# Substitutions in a minibinder against a bacterial sugar phosphate isomerase/epimerase

Target, a bacterial sugar phosphate isomerase/epimerase: MLFPTPPRLQIIANLWTLWDHPSAQREWSLERKFAAIKEAGFDGFTWQLDREHGELARKHGLLAIGFVSSANPGEFAGLIRQNVDGGARRINVQLGNHDTPVPESIDMAIRFLEEGEKQGVPCDIEVHRDTCTETPEKTYAIAAGYQRATGRLLPITWDFSHFAVVKHLAPPYWDRLIESPELIRHARQFHFRPFNGHHCQVPVTDGTGKLSLELQQWLPALEKLVETWLEGDQSGAELYACPEMGPLRGGYNLAQLPDSWSEAKILRGLIKDTWEKAEARRRTGTKPSRHDLIQL

Starting minibinder, 78 residues: SSGVSEEDVVNILRDAFEEITGYDMNIPDPEIYAMAKRRAQSKRFIEKLKEYTKKRGKDYDEVVKRLKEVAKKFGFNI

Computed backbone of the complex, before any changes:
């Protein structure tokens, strides 16, 4: 092994995927959702945590990832505490909005991350539409300002689907996704889903049970991101990967979208397979060839 | 009392929030709420609140004084 303590993959379900699942009229109870998450082989879940989430997470043997959405520093401490009381292993945060200027965004990032440190919980700033970190340009400017102010790399929850939409990217994506290998290797949370330059979420399957064209075009980017992350000093580290498929009503409301929970479970398996192949190649020192990356 | 009714506050608040966020405040979607919350906490929300207060011929300070009583009806803090 190349690492003294091998890094671990933790695959995290998003409770948003199960919003109104299987329908608004027959929505599963929270306990049923946790049982289903565990049965499907996820290691944990992510949500806005409270004590009930923490109790059920322990009962079902699930890791809990917290979530905060805020543009008001005055509430950061209280929101972090609520998630900590809910058993948060880490907190994912959406900060500001697309109009938040870079200087104010740096200040909010510093204040949120310092409060997380005071409360003993690691926090990560999510790349997301309608946050201060919705574009590559703003994200890298905020990361640079944070580093100048603190001497630290910005901890990011990466979701590259938002960069693809705001920049109207087309496959292959990986040159645009791997612009900052250092920030990628520093990250501990990733939201994974197939996307294109128009939609942050596209189907994993094509309606016949086969992988969609969009997923197949995205898989090389997933492989490259995992390989890039493993090139860092990751001894004892955990990578939290969320197959984030939003519900039909809460997602993009496209009539052709498959059931989001079913799609998230398939994507979990694909992420696990990608990790295992990349980790095995790193142990042998073999880099993927171009033919290896494009074979299905 | 004096020139700012509860109805004035509700209408001004609704106009500002819906213009800023683009979302119906009653949509039961956690992602939409998360986005709407962050937009409502911005300087831009306060600027729109001032703008709609002026459009309705009301005094901004009086509107703000009455806002806490009404905000509960829309489920958010200001």

The site combined aromatic target residues (W16, W19, W47, F67), polar ones (S69, Q94, N97) and charged ones (E75, D99, R129, D130). The starting binder engaged it mainly through helix 2. All structures and binding effects here were computed, not measured, and may be mistaken. Each round was compared with the parent, the best design up to that point.

## Round 1: P30→I, E31→I, R39→P

In binder helix 2, P30 lay against target W19 and W47, E31 touched target W16 and paired with R129, and R39 touched target N97 and paired with D130. The variant underperformed in silico and was dropped. No reliable binding geometry emerged, and the three effects could not be separated.

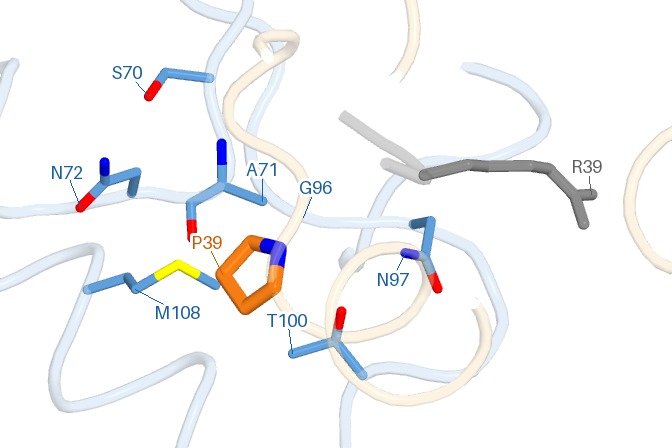
R39→P overlaid on the parent's pose, with the old side chain gray, the new one orange and target residues, including G96 and N97, blue. Here and below, any dashes link polar atoms that lie close in one sampled model; the description keeps to bonds found in a majority of the models.

## Round 2: R39→P

Proline alone replaced binder R39, the salt-bridge partner of target D130. This was predicted to be harmful, and R39 stayed. The binder could not be placed with confidence, perhaps because proline, lacking a backbone NH, disturbed helix 2.

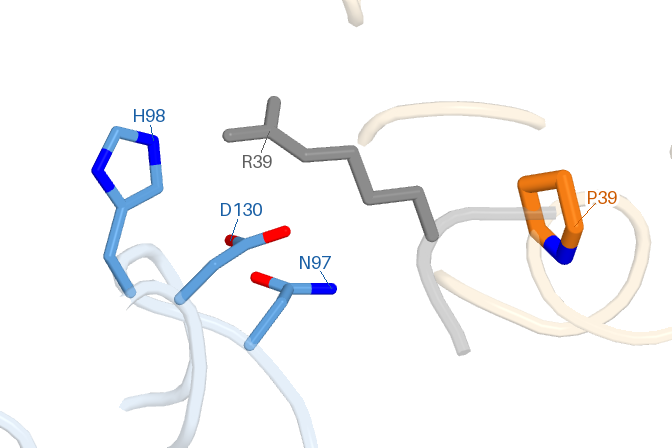
R39→P overlaid on the parent's pose, near target N97, H98 and D130.

## Round 3: P28→W

Binder loop residue P28 only grazed target W19 and R249. With tryptophan, the modelled interface improved, and the variant became the parent. W28 itself merely brushed target W19, but binder D29 gained a hydrogen bond to the target G251 backbone, suggesting an indirect benefit.

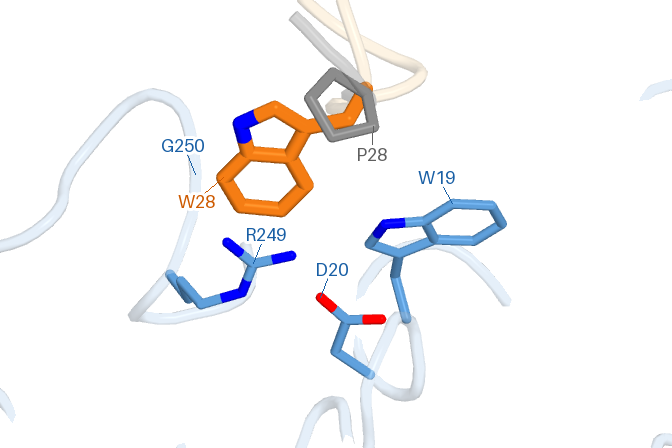
P28→W near target W19, R249 and G250.

## Round 4: D29→E

Binder D29 hydrogen-bonded to target W16 and the G251 backbone and rested on G250. Lengthening it was predicted to be harmless but no improvement, so the parent stood. E29 kept only the G250 contact, suggesting that those hydrogen bonds contributed little.

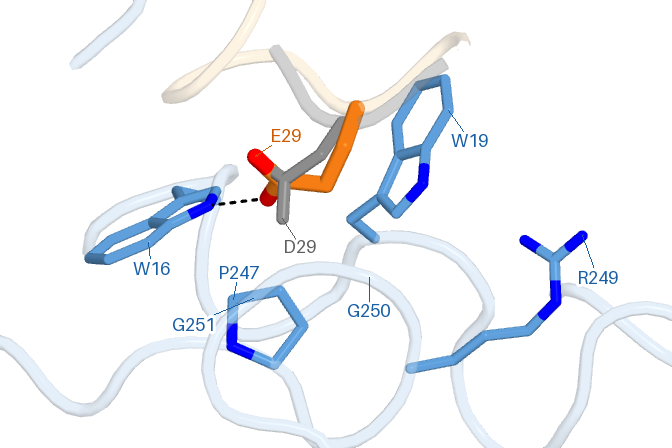
D29→E near target W16, G250 and G251.

## Round 5: R38→H

Binder R38 nestled among target S69, S70 and Q94–G96, hydrogen-bonding to S69, Q94 and the backbones of G96 and D130. The histidine variant was expected to be a much weaker binder and was discarded. It had no dependable pose; histidine was probably too short to reach arginine's partners.

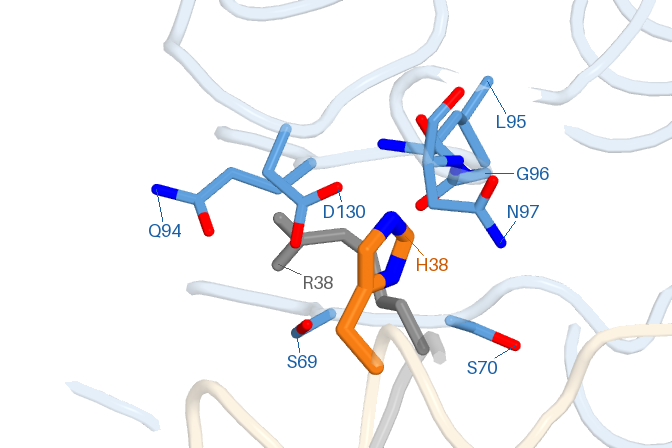
R38→H overlaid on the parent's pose, among target S69, Q94, G96 and D130.

## Round 6: D29→E, R39→S, N77→E

Binder D29 contacted target W16, G250 and G251, R39 paired with target D130, and loop residue N77 skimmed target E75. The variant far outperformed the parent in silico, and all three substitutions were carried forward.

The new residues touched little: E29 grazed target R249 and G251, S39 grazed target N97, and E77 had no lasting partner. The binder shifted, however, bringing its T21 against target H98 and D130 and letting its Y23 hydrogen-bond to H98, while helix 2 lost packing contacts with target W16, W47 and F67. Repositioning may explain the gain. D29→E alone had been neutral, but no single substitution could be credited.

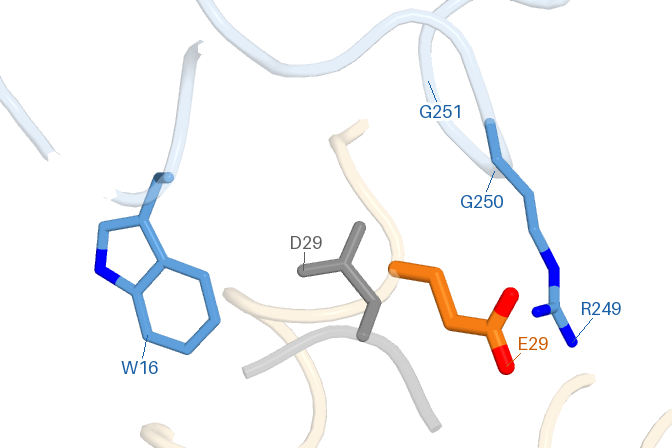
D29→E near target W16, R249 and G251.

## Round 7: R38→Y

In the shifted pose, binder R38 retained its hydrogen bonds and also formed a salt bridge with target D130. Tyrosine was expected to hurt severely and was not kept. No convincing complex emerged. Like histidine, this ring probably could not reproduce arginine's charge and spread of hydrogen-bond donors.

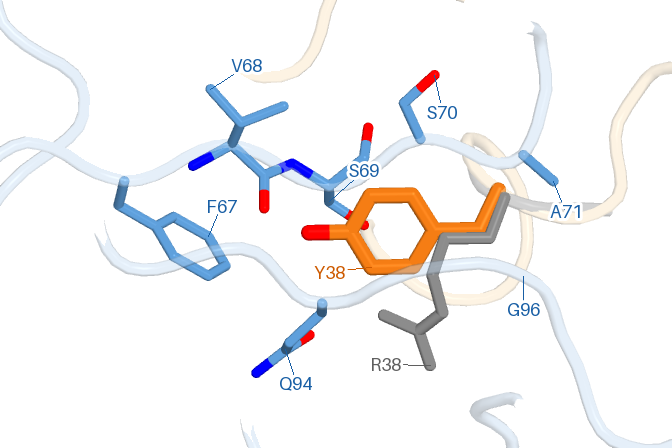
R38→Y overlaid on the parent's pose, among target S69, S70, Q94 and G96.

## Round 8: E6→Y, F74→Y, F76→S

Binder E6, in helix 1, paired with target R249. F74, in helix 4, rested on target W19 and bonded through its backbone to Q48, while loop residue F76 covered target Q48 and F67. The modelled interface deteriorated sharply, and the parent was retained.

None of the new residues held a steady contact. The binder moved, its W28 settling on target W19 while its T21 and Y23 lost contacts with target H98 and E134. Lost aromatic packing was a plausible cause, though inseparable from the lost salt bridge.

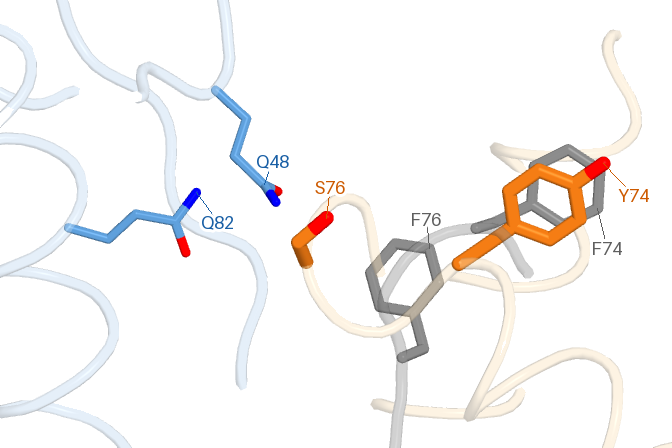
F76→S and F74→Y near target Q48 and Q82, with the parent overlaid on the new pose.

## Round 9: Q41→N

Binder loop residue Q41 touched and hydrogen-bonded to target N72. Shortening it was predicted to be very harmful, so glutamine remained. The variant's placement was uncertain; with one methylene fewer, the amide may have fallen short of N72.

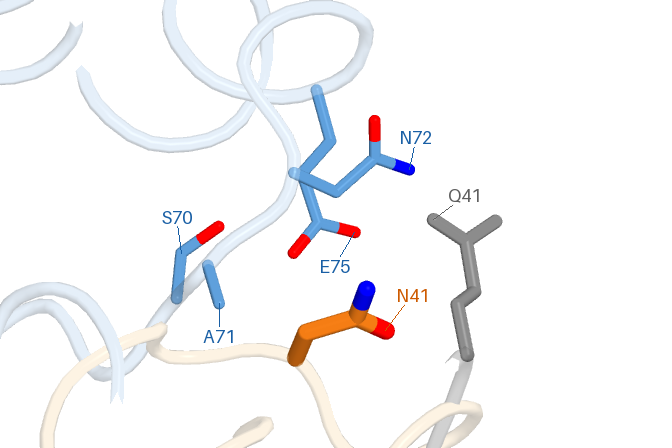
Q41→N overlaid on the parent's pose, near target A71, N72 and E75.

## Round 10: P30→L, M35→I, Q41→S

Binder P30, M35 and Q41 contacted target W16, D130 and N72, respectively. The variant underperformed badly in silico and was set aside. It yielded no trustworthy pose. Shortening residue 41 may again have mattered, but either helix 2 substitution could have contributed.

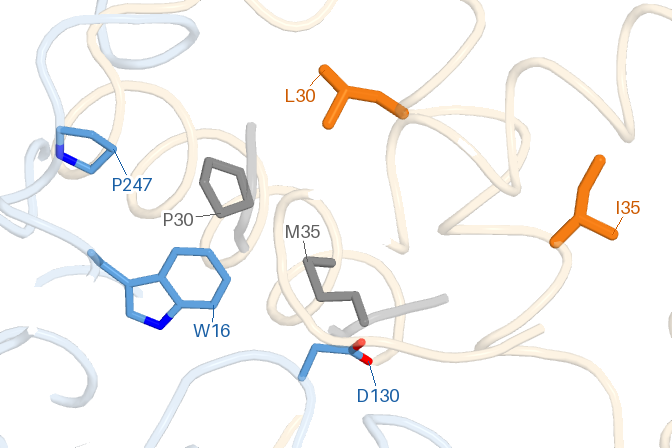
P30→L and M35→I overlaid on the parent's pose, near target W16, D130 and P247.

## Round 11: F76→W

Binder F76 sat against target Q48 and F67. The tryptophan variant was expected to be a far weaker binder and was rejected. It could not be positioned reliably, possibly because the larger ring did not fit the space that phenylalanine occupied.

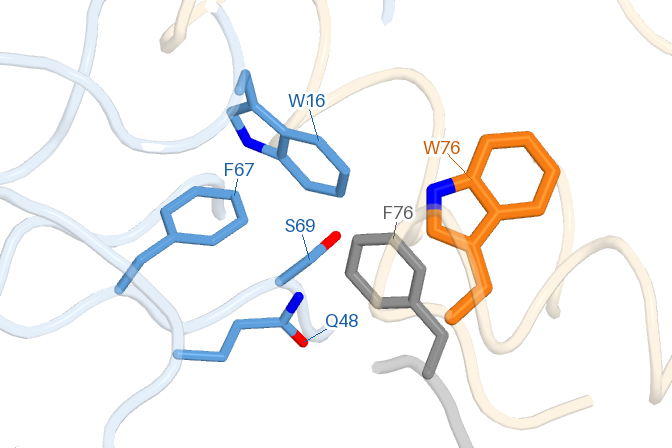
F76→W overlaid on the parent's pose, near target Q48, F67 and S69.

## Round 12: G75→L

Binder loop residue G75 lightly touched target Q48. Leucine was expected to hurt, and glycine stayed. Although L75 packed against Q48, binder T21, Y23 and N26 lost packing with target D130, E134 and Y252, respectively. Glycine may have allowed a loop conformation that seated the whole binder better.

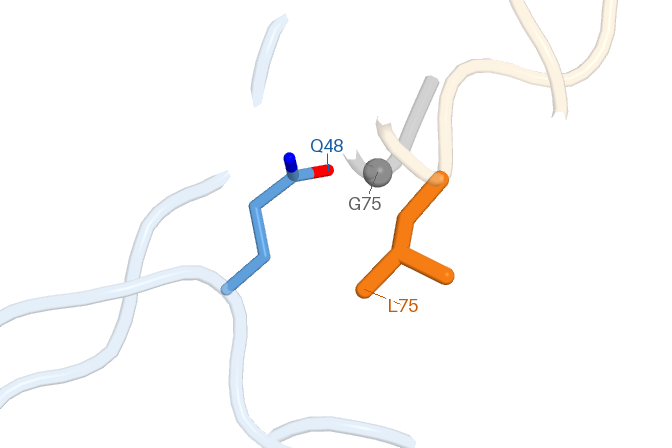
G75→L beside target Q48.

## Round 13: W28→P

Binder W28 now lay against target Q201, G246, P247, G251 and Y252. Restoring proline was predicted to be helpful, and this variant became the parent. P28 fitted against target W16, P247, G251 and Y252, although binder Y23 lost its hydrogen bond to target H98 and binder I27 left target R129. The contrast with round 3 probably reflected the intervening shift in pose, which gave the compact ring a surface to rest on.

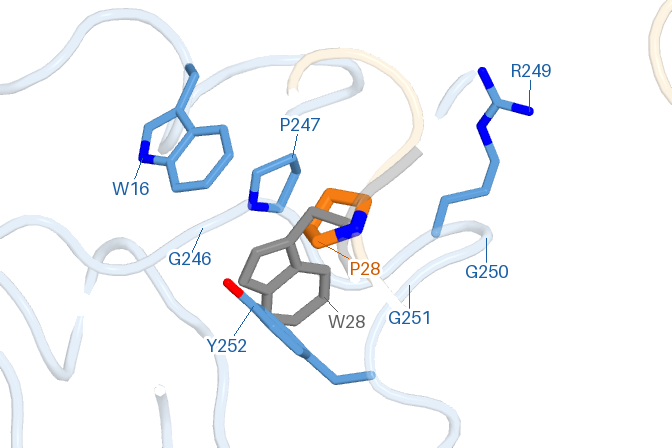
W28→P among target W16, P247, G251 and Y252.

## Round 14: E31→R

Binder E31 hydrogen-bonded to target H128 and formed a salt bridge with R129. The modelled interface deteriorated greatly on reversing the charge, so E31 was kept. R31 touched target W16 and hydrogen-bonded to H128 and Y252, but lay close to target R129 and R193, where repulsion likely outweighed those contacts. Binder N26 also lost its packing against target Y252.

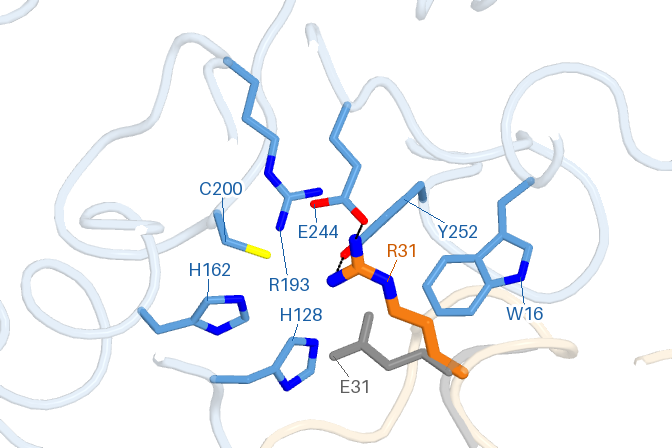
E31→R among target W16, H128, R193 and Y252.

## Round 15: S39→Q

Binder S39 made only glancing contact with target N97 and D130. The variant roughly matched the parent in silico and was not adopted. Q39 reached N97 and hydrogen-bonded to D130, while binder N26 lost packing with target Y252; these changes may have cancelled out.

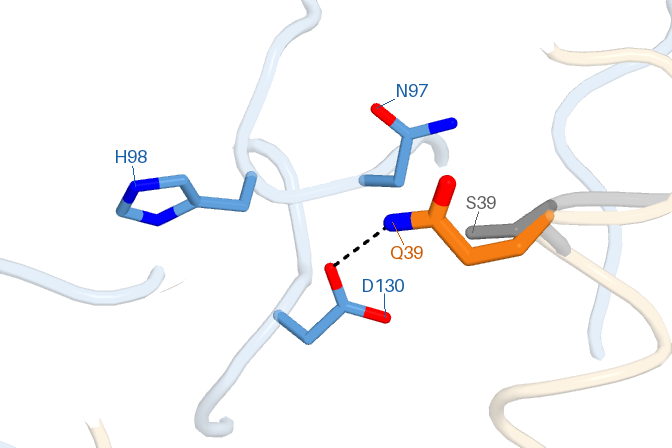
S39→Q near target N97, H98 and D130.

## Round 16: F74→L

Binder F74 rested on target W19, with backbone hydrogen bonds to target W47 and Q48. Leucine was predicted to be harmless but offered no gain, leaving the parent unchanged. L74 kept the W19 and Q48 contacts but not the W47 bond, and binder E29 gained a salt bridge with target R249. An aliphatic side chain apparently sufficed here.

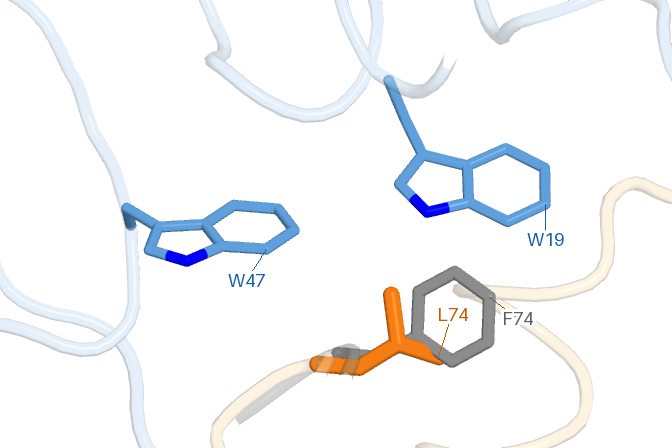
F74→L near target W19 and W47.

## Final design and target preferences

The best design came from round 13 and carried D29→E, R39→S and N77→E. It far outperformed the start in silico, with a confidently predicted interface.

Final sequence: SSGVSEEDVVNILRDAFEEITGYDMNIPEPEIYAMAKRSAQSKRFIEKLKEYTKKRGKDYDEVVKRLKEVAKKFGFEI

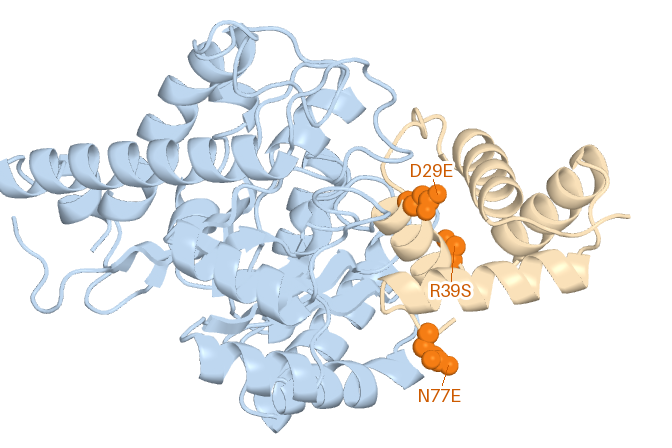
The final complex, with the target pale blue, the binder pale orange and side chains differing from the start as orange spheres.

The predictions favored a binder with arginine at 38 to reach target S69, Q94, G96 and D130, an acid at 31 facing target H128 and R129, and glutamine at 41 for target N72. Compact prolines at binder positions 28 and 30 suited target W16 and P247 in the final pose, while binder T21, Y23 and N26 extended the interface to target H98, E134 and Y252. Near the binder's C-terminus, the models favored phenylalanine or leucine at 74 against target W19, glycine at 75, and phenylalanine at 76 against target Q48 and F67.

Binder position 29 tolerated either acid, and 39 serine or glutamine. The predictions argued against proline at 39, histidine or tyrosine at 38, positive charge at 31, a shorter side chain at 41, and added bulk at 75 or 76.